Researcher: The target is a DUF3105 domain-containing protein from a Candidatus Rokubacteria bacterium, possibly just one domain of it, and the binder is an antibody Fv.

The target sequence is MSTRPPPCSATRRGGTWRRLVLAVVSLAALLPGLAHGQEGPGRRMPDRGGGHVPEGQPVPYPSYPPTSGPHWPRPAPWGVYDFEIAPEVYVHNLEHGGIVVLYHCPRPCPDLVEKLRRADATLPRSKYGHVKFLVTPVSILDHRLAFLAWTWIEELDDVDQGRLLRFYKAHVDRGPEDVP

The starting Fv is VH: QVQLTESGPGLVAPSQSLSITCTVSGFSLTDDNVHWVRQPPGKGLEWLVVIFWDDDKKYNSALKSRLSISKDNSKSQVFLKMNSLQTDDTAMYYCARFNDDFYWGQGTTLTVSS VL: DIELTQSPATLSVTPGDSVSLSCRASQSVYSYLHWYQQKSHESPRLLIKYASTLESGIPSRFSGSGSGTDFTLSINSVETEDFGMYFCQQNYQHPSTFGGGTKLEIK

Where is the site?

Modeller: It lies mostly on loops, at P54 to G56, P58, W72, R74, P75 and D82 to A86, with P87 to V89 in a helix. H: and L: mark the antibody's heavy and light chains, each numbered sequentially, and target residues have no prefix. Every structure and binding outcome here is computed, not measured. Each mutant is compared with the parent, the best design so far.

Researcher: L:Y50 in CDR-L2 rests against F83. How does L:Y50S compare with the parent in affinity?

Modeller: It is predicted to fall far short, with no reliable bound structure. Serine is probably too small to cover F83 as an aromatic ring does.

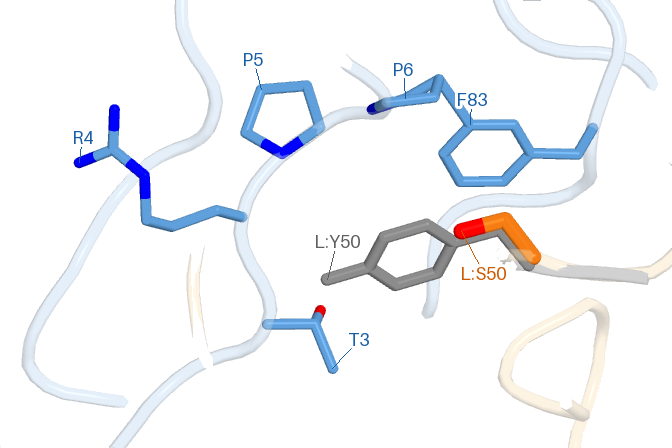
L:Y50S overlaid on the parent's pose near F83, with the old side chain gray, the new one orange and target residues blue. The close-ups each come from a single predicted structure, whose polar contacts are dashed; a bond that most other predictions lack is treated as absent in the text.

Researcher: L:Y92 in CDR-L3 contacts P58, W72, A86 and E88, and hydrogen-bonds to E88. How would you categorise L:Y92H?

Modeller: Strongly affinity-reducing in the prediction, and its placement is uncertain. Histidine is aromatic but shorter, so it may be unable to span those residues and still reach E88.

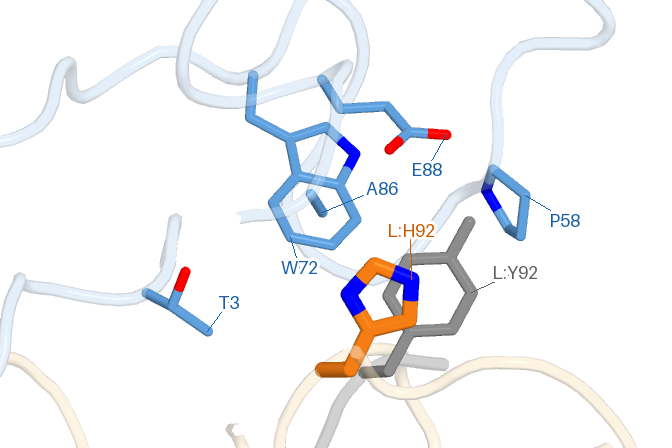
L:Y92H overlaid on the parent's pose near P58, W72, A86 and E88.

Researcher: L:K49, in the framework, has no lasting target contact. Does L:K49M strengthen binding?

Modeller: No, predicted binding weakens sharply, and no dependable complex emerges. The contacts don't explain this, though the replacement does remove a charge right beside L:Y50.

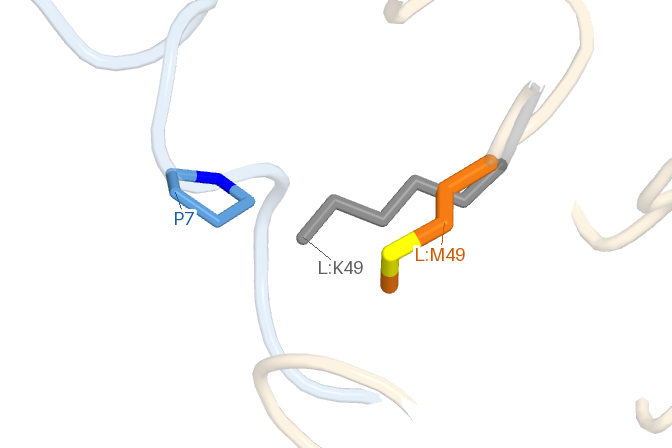
L:K49M overlaid on the parent's pose near P7.

Researcher: L:S31 in CDR-L1 lies against F83 and E84, with two hydrogen bonds to the E84 backbone, one from its own backbone. Is L:S31K tolerated?

Modeller: No, much of the predicted affinity is lost, along with any clear pose. Lysine might seem a good partner for glutamate, but the backbones approach closely here, probably leaving little room for it.

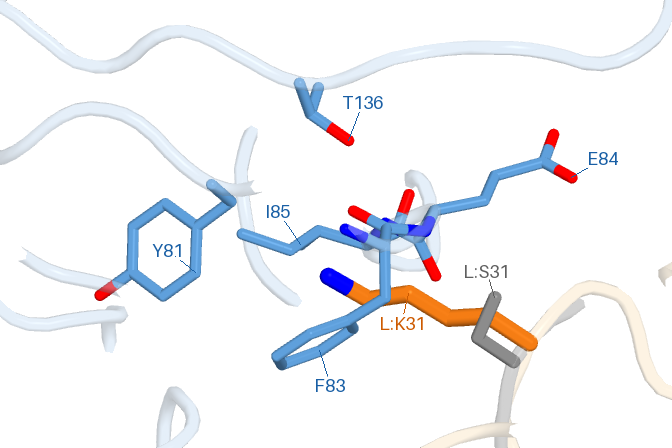
L:S31K overlaid on the parent's pose near F83, E84 and I85.

Researcher: H:N99 in CDR-H3 hydrogen-bonds to R74. How does H:N99Y compare?

Modeller: It outperforms the parent in the prediction and is carried forward. The tyrosine lies against R74 in place of the hydrogen bond, and the pose shifts. An aromatic face suits arginine's flat, charged group, which may explain the gain, although the shift could also contribute.

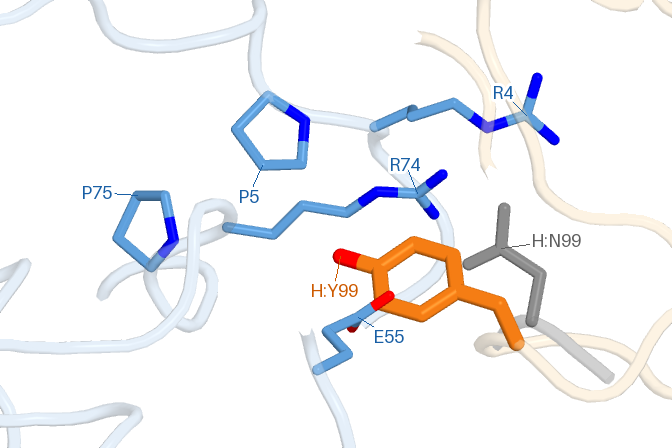
H:N99Y with R74, P75 and E55 nearby.

Researcher: Back at L:S31, against F83 and the E84 backbone, which category does L:S31M fall into?

Modeller: Affinity-reducing, by a wide predicted margin, with the binding mode unresolved. Charged and uncharged long side chains both fare badly, which points to crowding or loss of the serine hydroxyl.

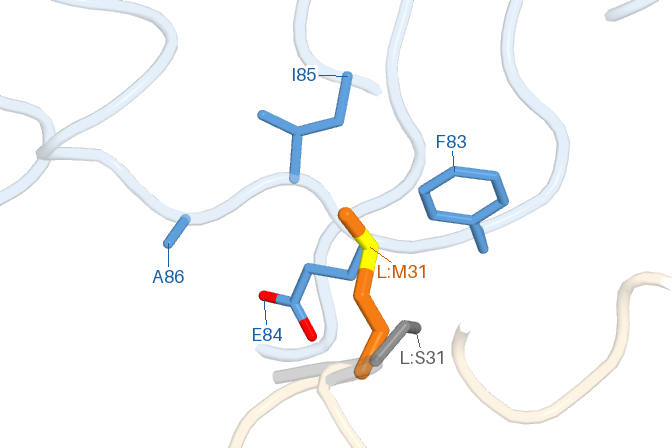
L:S31M overlaid on the parent's pose near F83 to A86.

Researcher: Does L:Y92R bind more strongly, replacing the tyrosine that touches P58, W72, A86 and E88?

Modeller: No, modelled binding is far weaker and the Fv has no convincing placement. Arginine could in principle pair with E88, but like histidine it probably cannot reproduce tyrosine's fit.

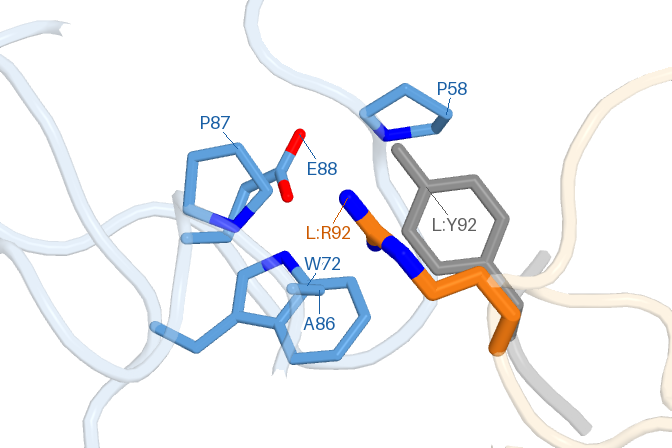
L:Y92R overlaid on the parent's pose near P58, W72 and E88.

Researcher: In the current parent, H:F52 in CDR-H2 sits against P54 and E55. Is H:F52L tolerated?

Modeller: Yes, with predicted affinity about unchanged, so the parent keeps phenylalanine. Leucine retains the P54 contact and loses the one with E55, suggesting that a hydrophobic group against the proline is enough.

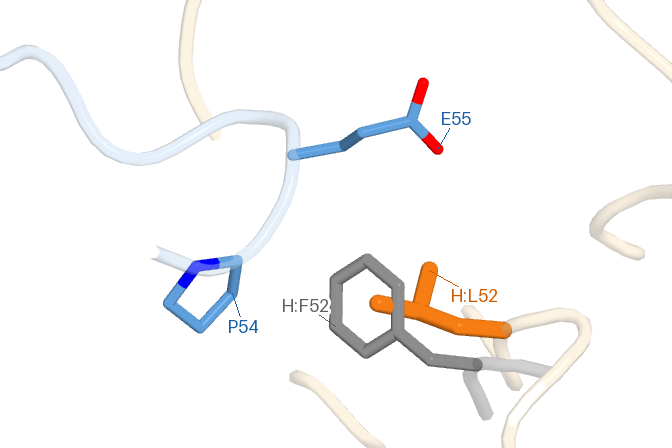
H:F52L beside P54 and E55.

Researcher: L:V29 in CDR-L1 makes no consistent contact with the target. How does L:V29I measure up?

Modeller: It is predicted to bind better and joins H:N99Y in the parent. Isoleucine makes no consistent contact either, so any explanation is indirect. Its extra carbon may steady the loop that presents L:Y30, L:S31 and L:Y32.

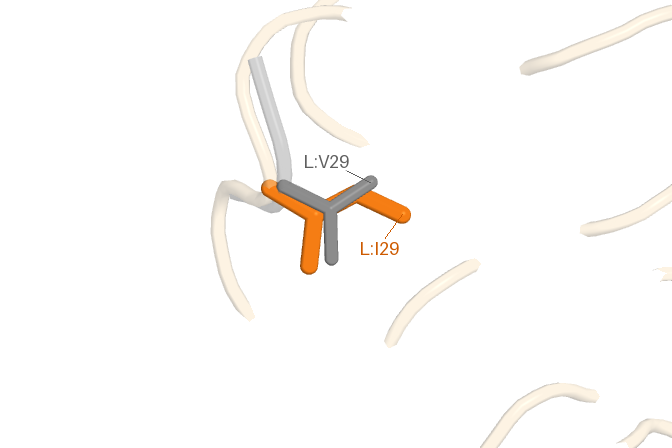
L:V29I, with no target residue close enough to draw.

Researcher: Its neighbour L:Y30 covers E84, A86 and P87. How would you class L:Y30K?

Modeller: As heavily affinity-reducing in the model, with no trustworthy pose. Tyrosine offers alanine and proline a broad, flat surface, and a possible charge pair with E84 apparently cannot make up for it.

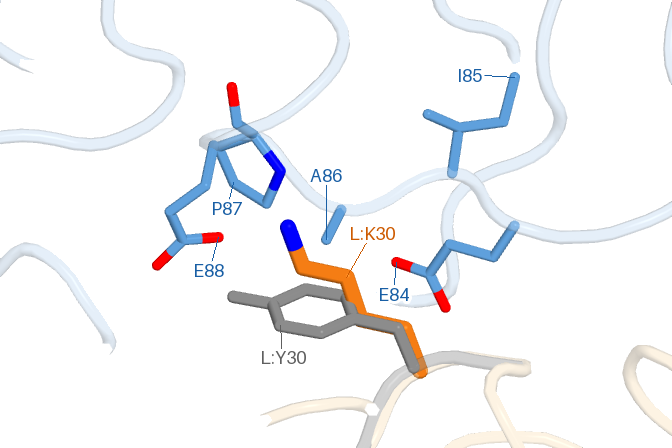
L:Y30K overlaid on the parent's pose near E84 to E88.

Researcher: Does L:Y30S, a small residue facing the same three, give stronger binding?

Modeller: No, it is expected to bind far more weakly, and the complex is poorly defined. Serine keeps a hydroxyl but no ring, so lysine's bulk or charge is unlikely to be the whole problem.

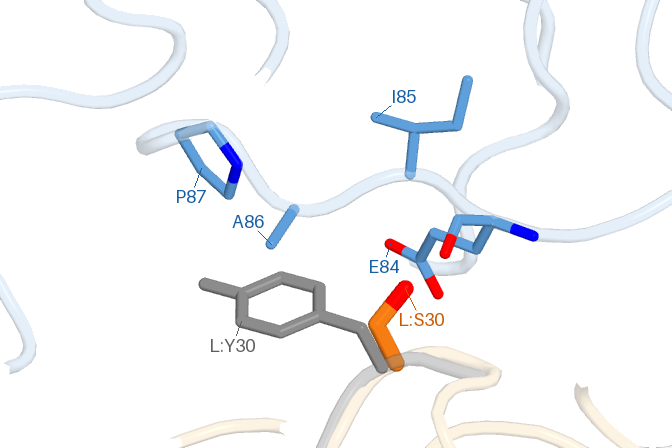
L:Y30S overlaid on the parent's pose near E84 to P87.

Researcher: With L:V29I now present, is L:Y92R tolerated at the contact with P58, W72, A86 and E88?

Modeller: No, the predicted loss is again large and the pose doubtful. The change in CDR-L1 does not seem to ease the need for this tyrosine.

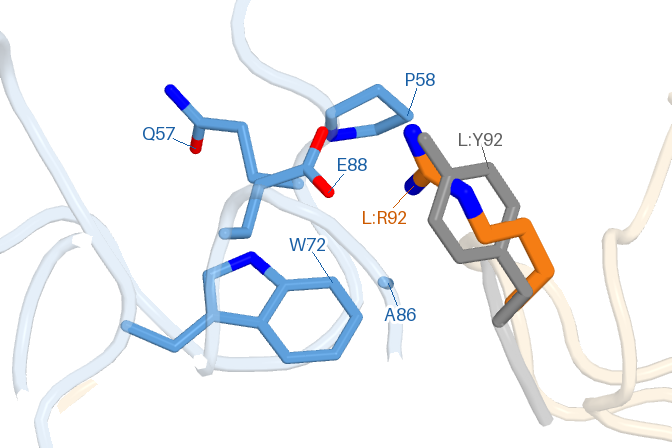
L:Y92R overlaid on the parent's pose near Q57, P58, W72 and E88.

Researcher: How does L:Y30I compare, putting an aliphatic group where the ring meets E84, A86 and P87?

Modeller: It falls well below the parent in predicted affinity, with no settled binding mode. Hydrophobicity alone appears insufficient. All three replacements here lack the flat ring, their likeliest shared shortcoming.

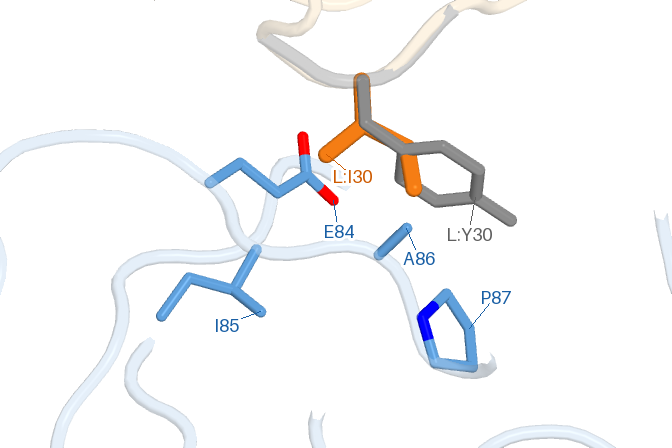
L:Y30I overlaid on the parent's pose near E84, A86 and P87.

Researcher: H:D31 in CDR-H1 hydrogen-bonds to R74 through its backbone in this parent. What is the category for H:D31Y?

Modeller: Severely affinity-reducing, as computed, and the docking is unclear. A backbone bond could survive a side-chain change, so the contact does not explain this. Losing negative charge near R74, or disturbing the loop, might.

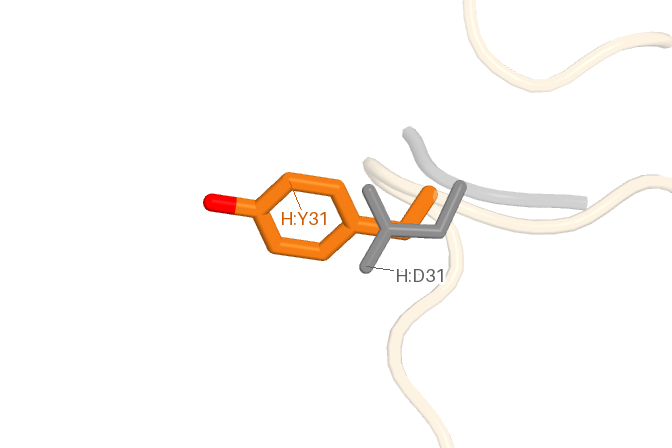
H:D31Y overlaid on the parent's pose, with no target residue close enough to draw.

Researcher: H:F102 in CDR-H3 has no persistent target contact. Does H:F102Y strengthen binding?

Modeller: Yes, stronger binding is predicted, and this mutant becomes the parent. The tyrosine also forms no persistent contact, leaving the gain unexplained. Its hydroxyl may help position the loop.

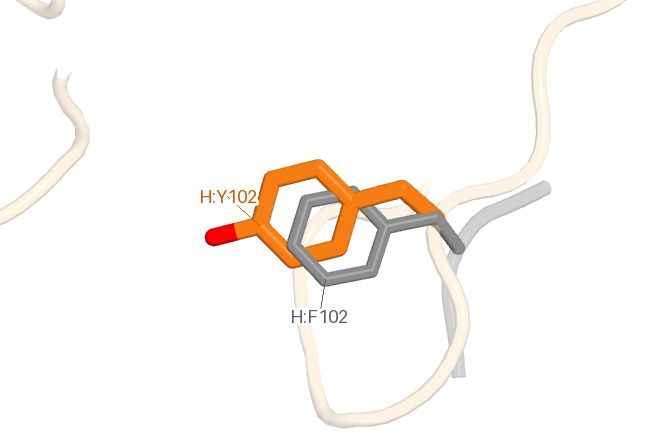
H:F102Y, with no target residue close enough to draw.

Researcher: L:Y32 in CDR-L1 lies on I85 and A86 and hydrogen-bonds to the A86 backbone. Is L:Y32R tolerated?

Modeller: No, predicted affinity drops steeply, and no credible pose remains. Arginine can donate hydrogen bonds, but it probably puts a charge against nonpolar side chains that the ring suits better.

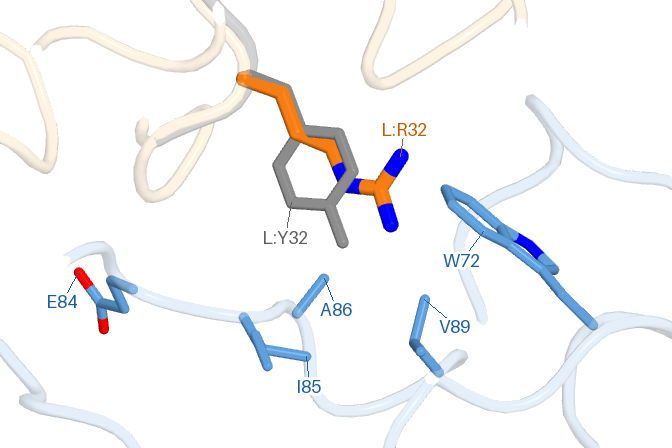
L:Y32R overlaid on the parent's pose near W72, I85, A86 and V89.

Researcher: How does L:Y50R compare, at the tyrosine resting on F83?

Modeller: It is predicted to be far weaker, without a well-defined complex. Arginine can stack on aromatic rings, yet it fares badly here, as serine does. F83 seems to prefer an aromatic partner.

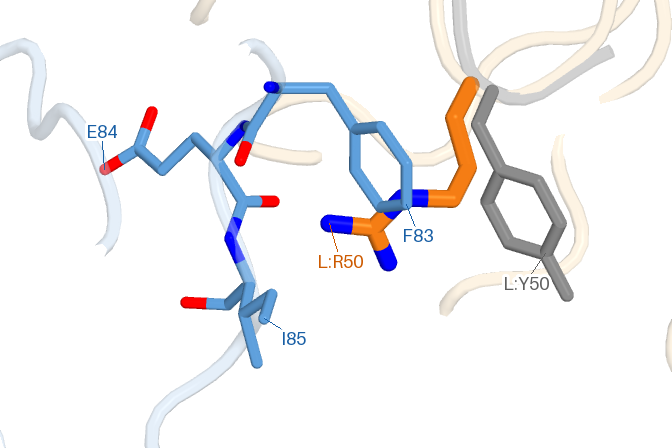
L:Y50R overlaid on the parent's pose near F83, E84 and I85.

Researcher: Which design is best overall?

Modeller: The one carrying H:N99Y/L:V29I/H:F102Y. It is predicted to bind far better than the starting Fv, and its interface is modelled with confidence.

Its sequence is VH: QVQLTESGPGLVAPSQSLSITCTVSGFSLTDDNVHWVRQPPGKGLEWLVVIFWDDDKKYNSALKSRLSISKDNSKSQVFLKMNSLQTDDTAMYYCARFYDDYYWGQGTTLTVSS VL: DIELTQSPATLSVTPGDSVSLSCRASQSIYSYLHWYQQKSHESPRLLIKYASTLESGIPSRFSGSGSGTDFTLSINSVETEDFGMYFCQQNYQHPSTFGGGTKLEIK

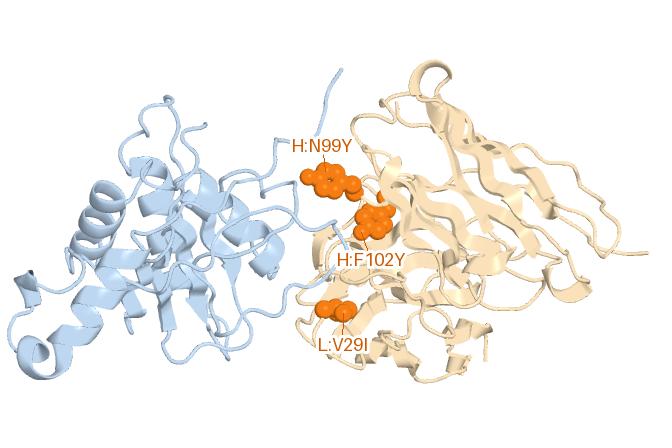
The whole final complex, with the target pale blue, the binder pale orange and the side chains that differ from the start as orange spheres.

Researcher: What does this target want from a binder?

Modeller: The predictions favor light-chain tyrosines along the stretch from F83 to E88: L:Y50 on F83, L:Y30 over E84, A86 and P87, L:Y32 on I85 and A86, and L:Y92 reaching from P58 and W72 to E88. Among them, a small serine at L:31 suits the close approach to the E84 backbone. L:S67 hydrogen-bonds to E84, and L:Q93 and L:H94 meet P58 and G56, though these three are untested.

On the heavy chain, they favor tyrosine at H:99 against R74, and either phenylalanine or leucine at H:52 against P54. The salt bridge from H:D32 to R74 and the hydrogen bond from H:N33 to E55 persist, also untested. Away from direct contact, the conservative changes to L:I29 and H:Y102 help in the model.

The predictions argue against lengthening L:S31 or trading those four tyrosines for smaller, aliphatic or positively charged residues, even beside the target's glutamates. They also favor keeping L:K49 and H:D31, whose side chains seem to matter more than their contacts suggest.